Biochemist: The target is a bacterial anti-sigma factor antagonist: MLEINIKGNSDFSMCRPSGEIDAYTVDEFRDALSSLATVSKLLIDLSDVPFMDSAGLGALIGSIRKAGENNGQIVVSCERESLLGLLKTTGFDQIVTVTESVNDALDVLGESQDR

The starting design is a 77-residue minibinder: MSREELRRELRRLERKQEALKEFREDFEEDIEDLKKENGNISPSRLERFPRNFSPHIKEEERNVERLKEQVEEELEN

Backbone model:
């Protein structure tokens, strides 16, 4: 089961999925990201995602592409070493900013967490 | 493992294979679009990313195909 928490507005939104993102759950993740395609600043927080396969990574690529089309800014935060390693090994940090904490992602976006 | 369990597993693997095919089709289009509309990604990064990522996709596809063949062989018995 994948649950997705979204909060924010058209200027800044956070998307926090919880659960595994794979071929069986990715439609829910993709739909959530599509609903955020025109947000000026998007933070995708992967802190509660223990595993992501290529289908999940594909959804991220789609979100990065749409952000570029809309001149939006997107940052991915990932605290889990295994998933962070996957993102680095596949080269995701070459096409999107990946941070090791949500606070670092907020700093990159200029959106201090309730401060 | 029962034949019903094997058939269920085969359907799972077929769904995953279809998802990977859809991912691959989207991936190629997304990369082409990034090259045309890239405001924040350097050309060298757009050249390197597909090269780094493609082997990962191919390995995942090979793994799914390998697992399907194993289940199909079990069903032949």
């Amino acid at each position: 089961m994948l649950e997705i928490n979204i909060k924010g507005n058209s200027d800044f939104s956070m998307c926090r999925p919880s659960g595994e993102i794979d071929a069986y759950t990715v439609d829910e993740f993709r739909d959530a990201l599509s609903s955020l395609a025109t947000v000026s600043k998007l933070l995708i927080d992967l802190s509660d995602v223990p595993f992501m396969d290529s289908a999940g990574l594909g959804a991220l690529i789609g979100s990065i592409r749409k952000a570029g089309e809309n001149n939006g800014q997107i940052v991915v935060s990932c605290e889990r070493e295994s998933l962070l390693g996957l993102l680095k090994t596949t080269g995701f940090d070459q096409i999107v900013t990946v941070t090791e904490s949500v606070n670092d992602a907020l700093d990159v976006l200029g959106e201090s967490q309730d401060r | 493992m029962s034949r019903e369990e094997l058939r269920r597993e085969l359907r799972r693997l077929e769904r995953k294979q279809e998802a990977l095919k859809e991912f691959r089709e989207d991936f190629e289009e997304d990369i082409e679009d990034l090259k045309k509309e890239n405001g924040n990604i350097s050309p060298s990064r757009l050249e390197r990313f597909p090269r780094n990522f493609s082997p990962h996709i191919k390995e995942e596809e090979r793994n799914v195909e390998r697992l399907k063949e194993q289940v199909e062989e079990e069903l032949e018995n």

Where do they meet?

Structural biologist: Two binder helices cover a largely helical patch of the target. The binder's Phe23, Phe27, Leu34, Phe49 and Phe53 lie against a surface that includes target Leu57, Gly58, Ile61, Ile64, Phe92 and Ile95. Around it, binder Asp30 and Asp33 pair with target Arg65, Glu60 hydrogen-bonds to target Ser54, and the first helix leans on target Ala23 and Tyr24. Every structure and binding outcome here is computed, not measured. Each round is compared with the reference, the best design so far.

Biochemist: Are the binder changes Ser42Pro and Phe49Leu, together, an upgrade?

Structural biologist: No, a predicted downgrade. Loop residue Ser42 has no steady target contact, while Phe49, on the second helix, spans target Ile61, Thr90, Gly91, Phe92 and Ile95. The variant has no reliable pose. Leucine may underfill that patch, but proline could also disturb the loop.

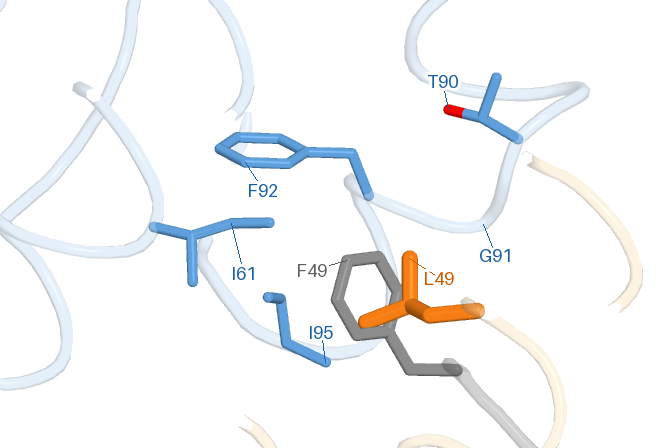
Binder Phe49Leu near target Ile61, Thr90, Gly91, Phe92 and Ile95, with the old side chain gray, the new one orange and target residues blue. Dashes in these pictures mark polar contacts in a single prediction; the text goes by what most predictions agree on, which may be fewer bonds.

Biochemist: Does Asp30Gln, on the first helix, help or hurt?

Structural biologist: Neither, in the prediction. Aspartate rests on target Ile61 and forms a salt bridge with Arg65, whereas glutamine only grazes that area. Binder Glu37 now meets Arg65, and binder Arg48 loses its hydrogen bond to target Gln94. The salt bridge appears dispensable.

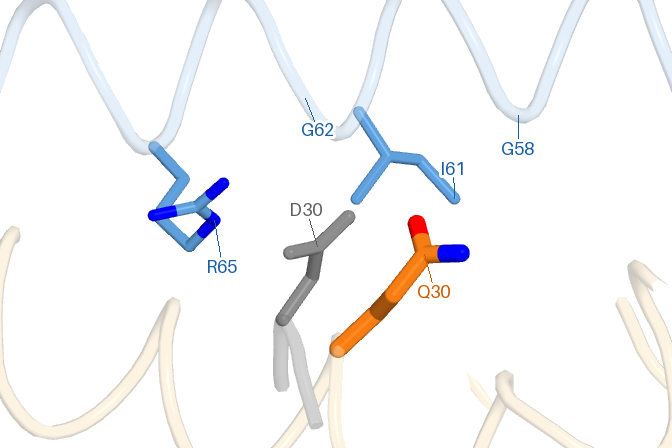
Binder Asp30Gln beside target Gly58, Ile61, Gly62 and Arg65.

Biochemist: True or false: Asn52Asp would cost the binder some of its binding.

Structural biologist: False; predicted binding is retained. Both side chains merely brush target Thr89 and Thr90 from the second helix, so the added charge probably has little to act on.

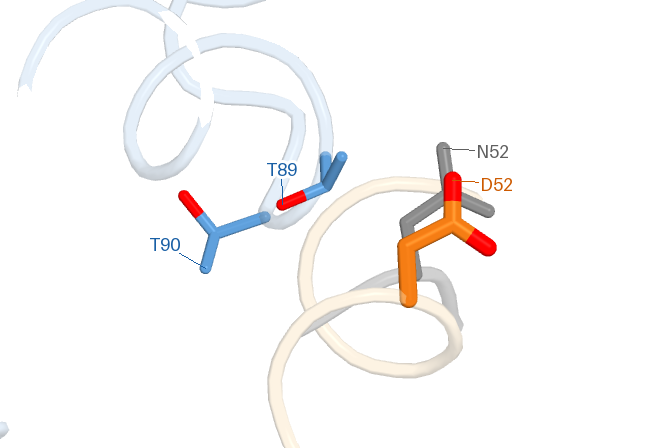
Binder Asn52Asp beside target Thr89 and Thr90.

Biochemist: How would binding shift with Glu37Phe and Phe53Tyr?

Structural biologist: It is predicted to strengthen. Glu37, late in the first helix, hardly reaches target Gly68, but phenylalanine lies against Gly68 and Glu69. Tyr53 keeps the old contacts with target Leu57 and Thr90, gives up Ile61 and Phe92, and hydrogen-bonds to Ser54. A hydroxyl plausibly suits this polar border, though either change could supply the gain. Both enter the reference.

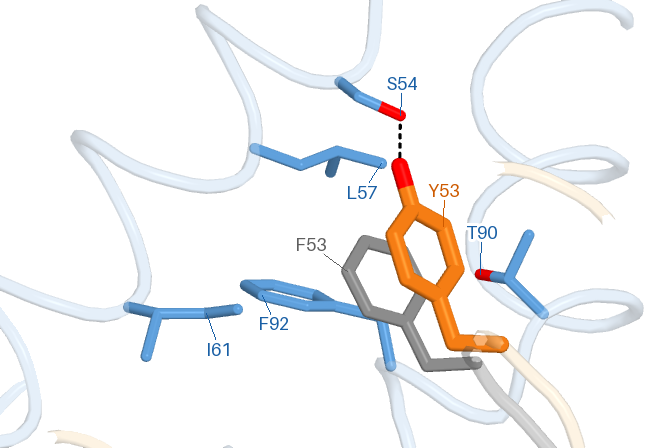
Binder Phe53Tyr among target Ser54, Leu57, Ile61, Thr90 and Phe92.

Biochemist: Is Asp30Gln with Phe37Leu an upgrade?

Structural biologist: No, more of a sidegrade in the model. Gln30 keeps contact with target Ile61 but loses the Arg65 salt bridge. Leu37 covers target Gly68 and Glu69 as the ring does, and adds Arg65. An aromatic seems optional there, unless the two changes offset each other.

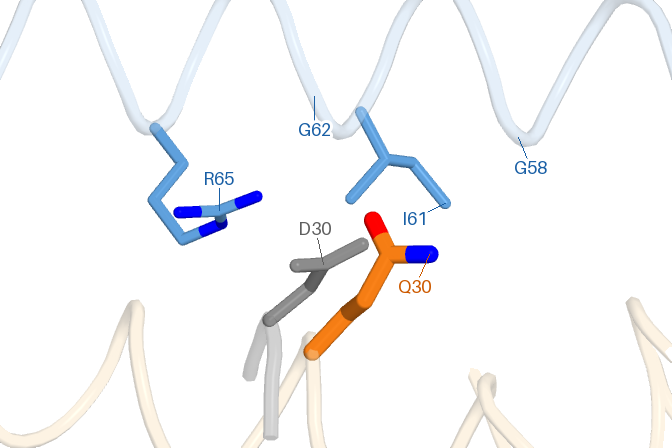
Binder Asp30Gln near target Gly58, Ile61, Gly62 and Arg65.

Biochemist: Does Glu60Phe help or hurt?

Structural biologist: It hurts predicted binding badly. From the second helix, Glu60 hydrogen-bonds to both the backbone and side chain of target Ser54. Phenylalanine can do neither, and the model cannot place the variant with confidence. I infer that this is an important polar anchor.

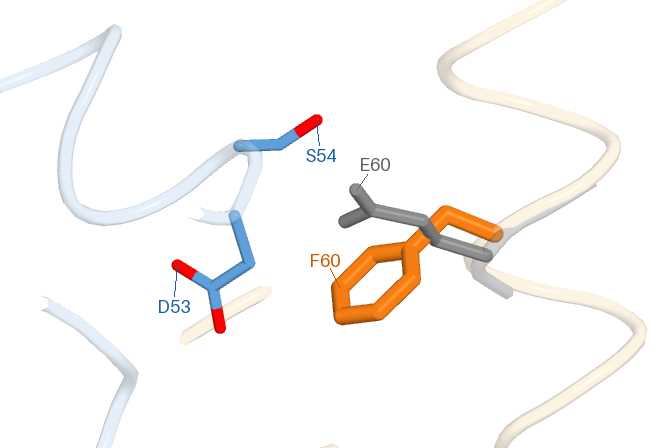
Binder Glu60Phe near target Asp53 and Ser54, with the variant laid onto the earlier design's pose.

Biochemist: True or false: Arg15Asn with Asp30Asn would cost some binding.

Structural biologist: True, the prediction is that binding is lost. Arg15, on the first helix, lies against target Tyr24, and Asp30 pairs with target Arg65. The variant's placement is uncertain. Since glutamine is tolerated at 30, lost charge there is an unlikely full explanation; Asn15 may be too short for the tyrosine.

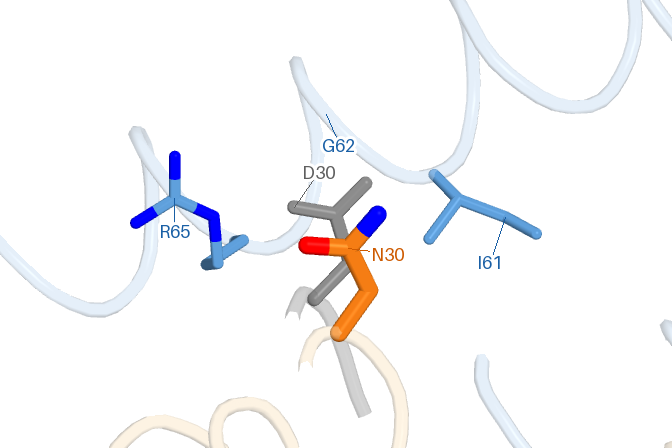
Binder Asp30Asn beside target Ile61, Gly62 and Arg65.

Biochemist: How would binding shift with Phe49Leu alone?

Structural biologist: It would likely weaken sharply, and no dependable pose emerges. This isolates the ring that reaches from target Ile61 to Phe92 and Ile95. Leucine is also hydrophobic, so size and flat shape probably matter here.

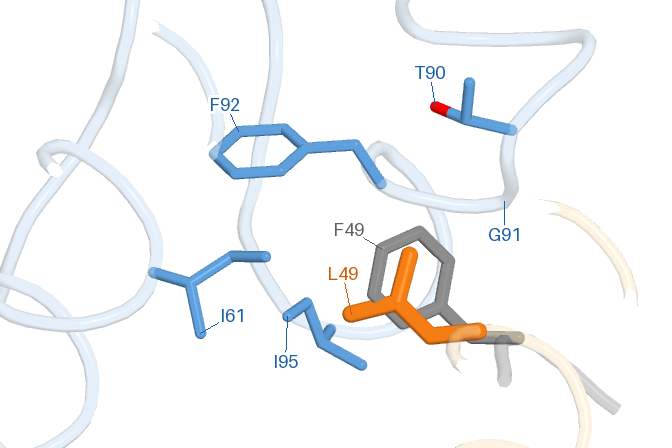
Binder Phe49Leu among target Ile61, Thr90, Gly91, Phe92 and Ile95.

Biochemist: Is Phe27Met with Leu46Asp an upgrade?

Structural biologist: No, a large predicted downgrade. Phe27, on the first helix, sits on target Ile61, and Leu46, on the second, skims target Ile95. The new contacts are unresolved. A carboxylate beside a nonpolar surface could be costly, but I cannot separate its effect from the methionine's.

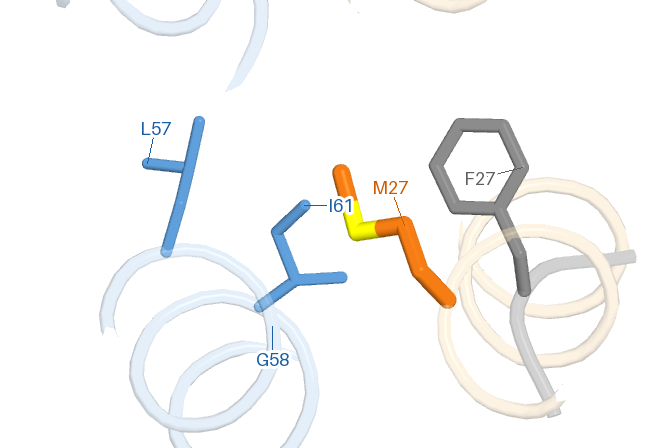
Binder Phe27Met near target Leu57, Gly58 and Ile61.

Biochemist: Does Leu34Arg help or hurt?

Structural biologist: It hurts greatly, by prediction. Leu34, on the first helix, nestles against target Ile64 and Arg65. Arginine would bring a positive charge to a hydrophobic spot beside another positive charge, which may explain why the model finds no convincing arrangement.

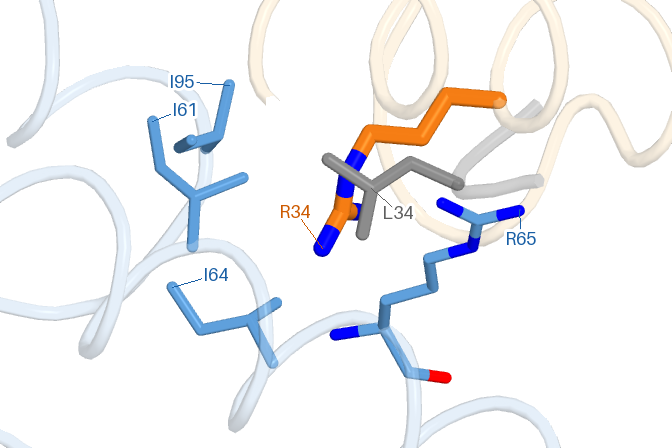
Binder Leu34Arg near target Ile61, Ile64, Arg65 and Ile95.

Biochemist: True or false: Phe49Leu with Tyr53Phe would cost some binding.

Structural biologist: True, modelled binding falls. The pair removes the ring beside target Phe92 and the hydroxyl that bonds to target Ser54, leaving no trustworthy pose. The drop is milder than with Phe49Leu alone, so it says little about the hydroxyl's worth.

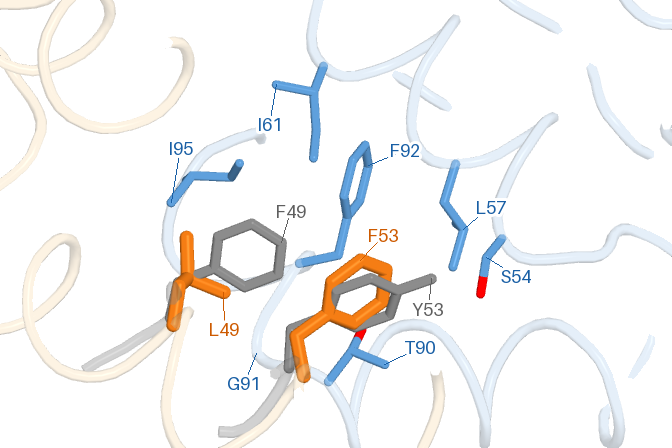
Binder Phe49Leu and Tyr53Phe near target Ser54, Leu57, Ile61, Thr90, Gly91, Phe92 and Ile95.

Biochemist: How would binding shift with Arg12Leu and Phe27Tyr?

Structural biologist: It would probably weaken. Leu12, early in the first helix, preserves arginine's contact and backbone hydrogen bond with target Tyr24, and Tyr27 still meets target Ile61. Binder Tyr53 moves its hydrogen bond to the backbone of target Ser54. These contacts don't clearly explain the decline.

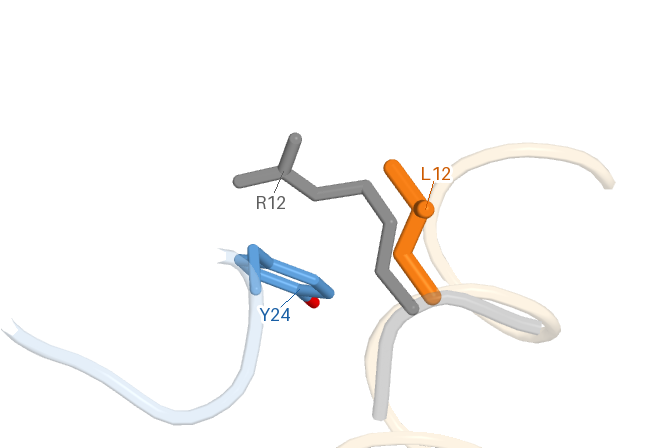
Binder Arg12Leu beside target Tyr24.

Biochemist: Is Phe27Leu an upgrade?

Structural biologist: Yes, a large predicted upgrade, and it joins the reference. Leucine contacts target Ile61 just as phenylalanine does. Elsewhere, binder Phe23 gains target Leu57 and Asn52 gains target Thr90, while binder Arg45 and His56 lose some packing. Perhaps a compact, branched side chain lets the helices settle better than either ring does.

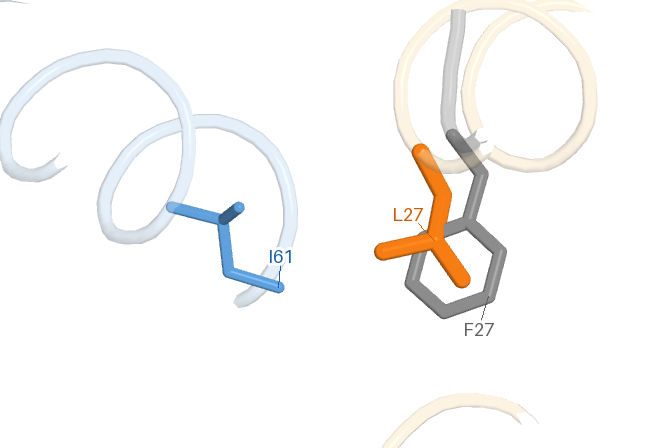
Binder Phe27Leu beside target Ile61.

Biochemist: Does Leu34Met with Arg45Ala help or hurt?

Structural biologist: It is predicted to help, so both are carried forward. Met34 stays on target Arg65 but leaves Ile64, whose backbone now hydrogen-bonds to binder Asn38. On the second helix, Ala45 replaces arginine's hydrogen bond to target Gln94 with simple packing. Binder Asp33 loses its salt bridge to Arg65, and Phe49 loses target Gly91 and Ile95. The fit may be better overall, but neither change can claim the credit alone.

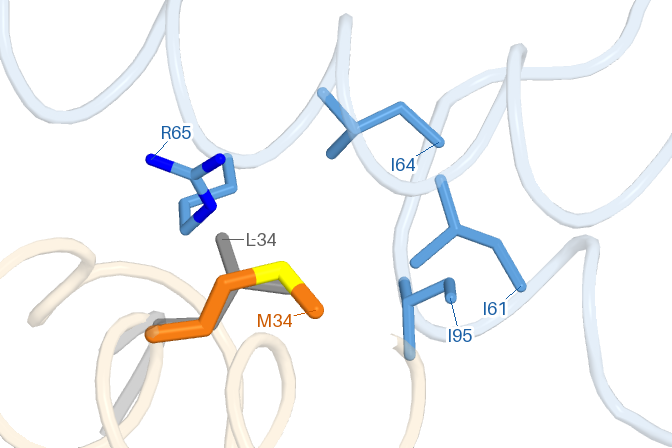
Binder Leu34Met near target Ile61, Ile64, Arg65 and Ile95.

Biochemist: True or false: Arg15Phe with Phe49Leu would cost some binding.

Structural biologist: True, computed binding declines. Phe15 keeps target Tyr24 and adds Ala23. Leu49 holds target Ile61, Thr90 and Phe92 but misses Leu57, which the ring reaches in this reference. Any benefit at 15 apparently cannot cover the loss at 49.

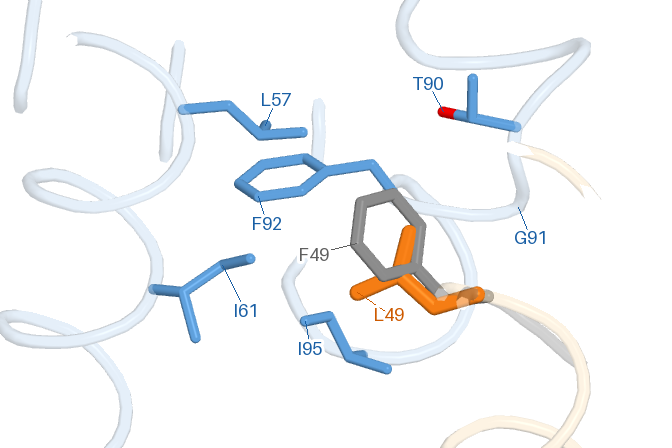
Binder Phe49Leu among target Leu57, Ile61, Thr90, Gly91, Phe92 and Ile95.

Biochemist: How would binding shift with only Phe49Leu on this reference?

Structural biologist: It would likely weaken a great deal. Leucine touches only target Ile95, abandoning Leu57, Ile61, Thr90 and Phe92. Binder Tyr53 also loses target Ser54, and Arg15 loses target Tyr24, suggesting that the ring helps position the whole binder.

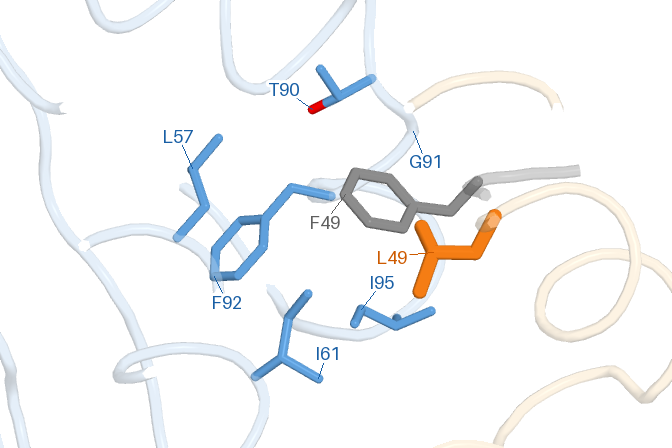
Binder Phe49Leu with target Leu57, Ile61, Thr90, Gly91, Phe92 and Ile95.

Biochemist: Is Phe49Leu with Glu76Gly an upgrade?

Structural biologist: No, a steep downgrade in the prediction. Position 76, near the binder's C-terminus, makes no lasting target contact with either residue. Leu49 retains only target Ile61, so the missing ring is the likelier cause.

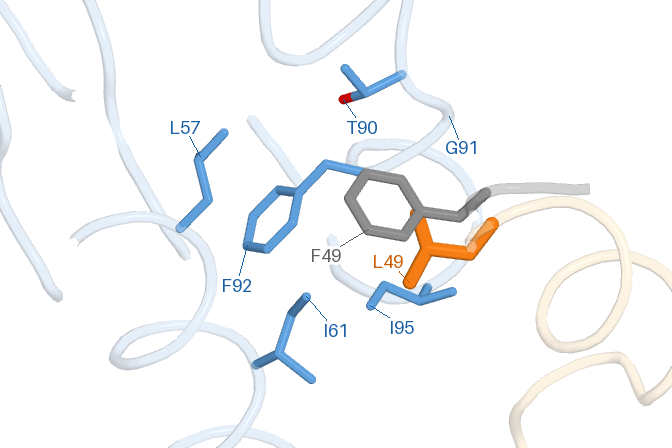
Binder Phe49Leu near target Leu57, Ile61, Thr90, Gly91, Phe92 and Ile95.

Biochemist: Does Glu22Arg with Phe49Leu help or hurt?

Structural biologist: It hurts modelled binding severely. Glu22, on the first helix, has no stable target partner, while arginine lands against the like-charged target Arg30. Leu49 touches only target Ile95, and binder Tyr53 switches its hydrogen bond from target Ser54 to Thr90. Repulsion may contribute, but Phe49Leu already produces a large loss alone.

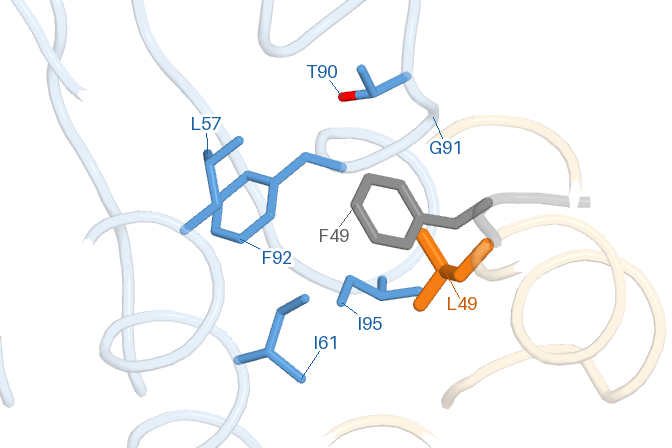
Binder Phe49Leu beside target Leu57, Ile61, Thr90, Gly91, Phe92 and Ile95.

Biochemist: True or false: Ala19Gln would cost some binding.

Structural biologist: True, predicted binding drops. Ala19, on the first helix, sits against target Ala23. Glutamine keeps that contact and adds a hydrogen bond to its backbone, while binder Phe49 regains target Ile95 and Asn38 loses target Gly68. The contacts give no clear cause, though the longer side chain may be awkward to accommodate.

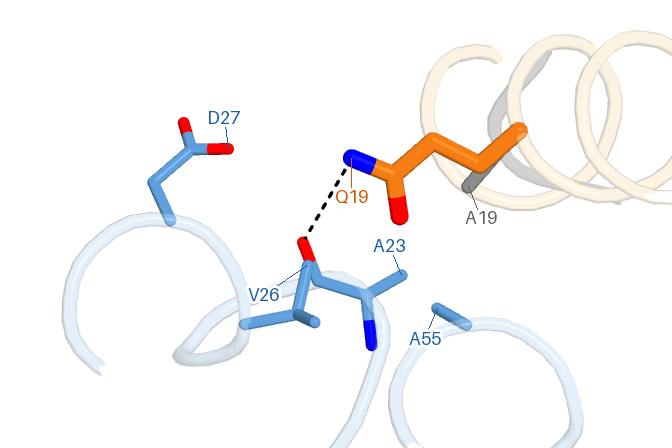
Binder Ala19Gln near target Ala23, Val26, Asp27 and Ala55.

Biochemist: Which design comes out best overall?

Structural biologist: The one carrying Phe27Leu, Leu34Met, Glu37Phe, Arg45Ala and Phe53Tyr. It is predicted to bind far better than the start, with a confidently modelled interface.

Its sequence is: MSREELRRELRRLERKQEALKEFREDLEEDIEDMKKFNGNISPSALERFPRNYSPHIKEEERNVERLKEQVEEELEN

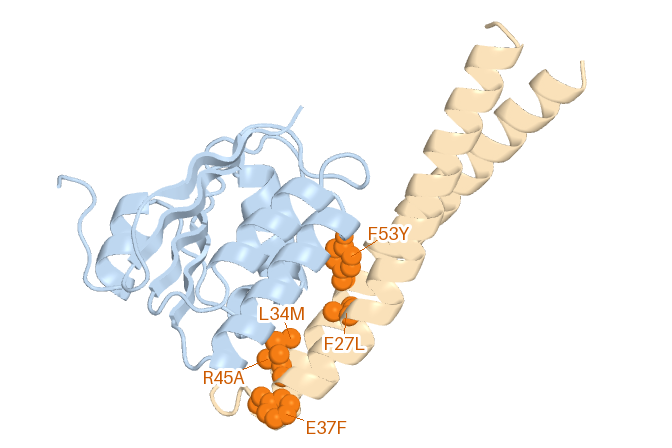
The final complex, with the target pale blue, the binder pale orange and side chains that differ from the start as orange spheres.

Biochemist: So what does this target want from a binder?

Structural biologist: The predictions favor a well-fitted hydrophobic center. Binder position 49 prefers phenylalanine to leucine over target Leu57, Ile61, Thr90 and Phe92, whereas position 27 prefers leucine to phenylalanine against Ile61. Binder Phe23 covers target Ser54 and Gly58, and position 34 suits a nonpolar chain, leucine or methionine, beside target Arg65.

At the border, they favor binder Glu60 hydrogen-bonding to target Ser54 and a small Ala19 against target Ala23. Tyr53, Phe37 and Ala45 each arrive in a successful pair, so their separate value is uncertain, and Phe37 has no clear target contact in the best design. Binder positions 30 and 52 tolerate glutamine and aspartate, respectively.

The predictions argue against shrinking Phe49 to leucine, putting arginine at 34, replacing Glu60 with phenylalanine or lengthening Ala19 to glutamine, even for an extra hydrogen bond.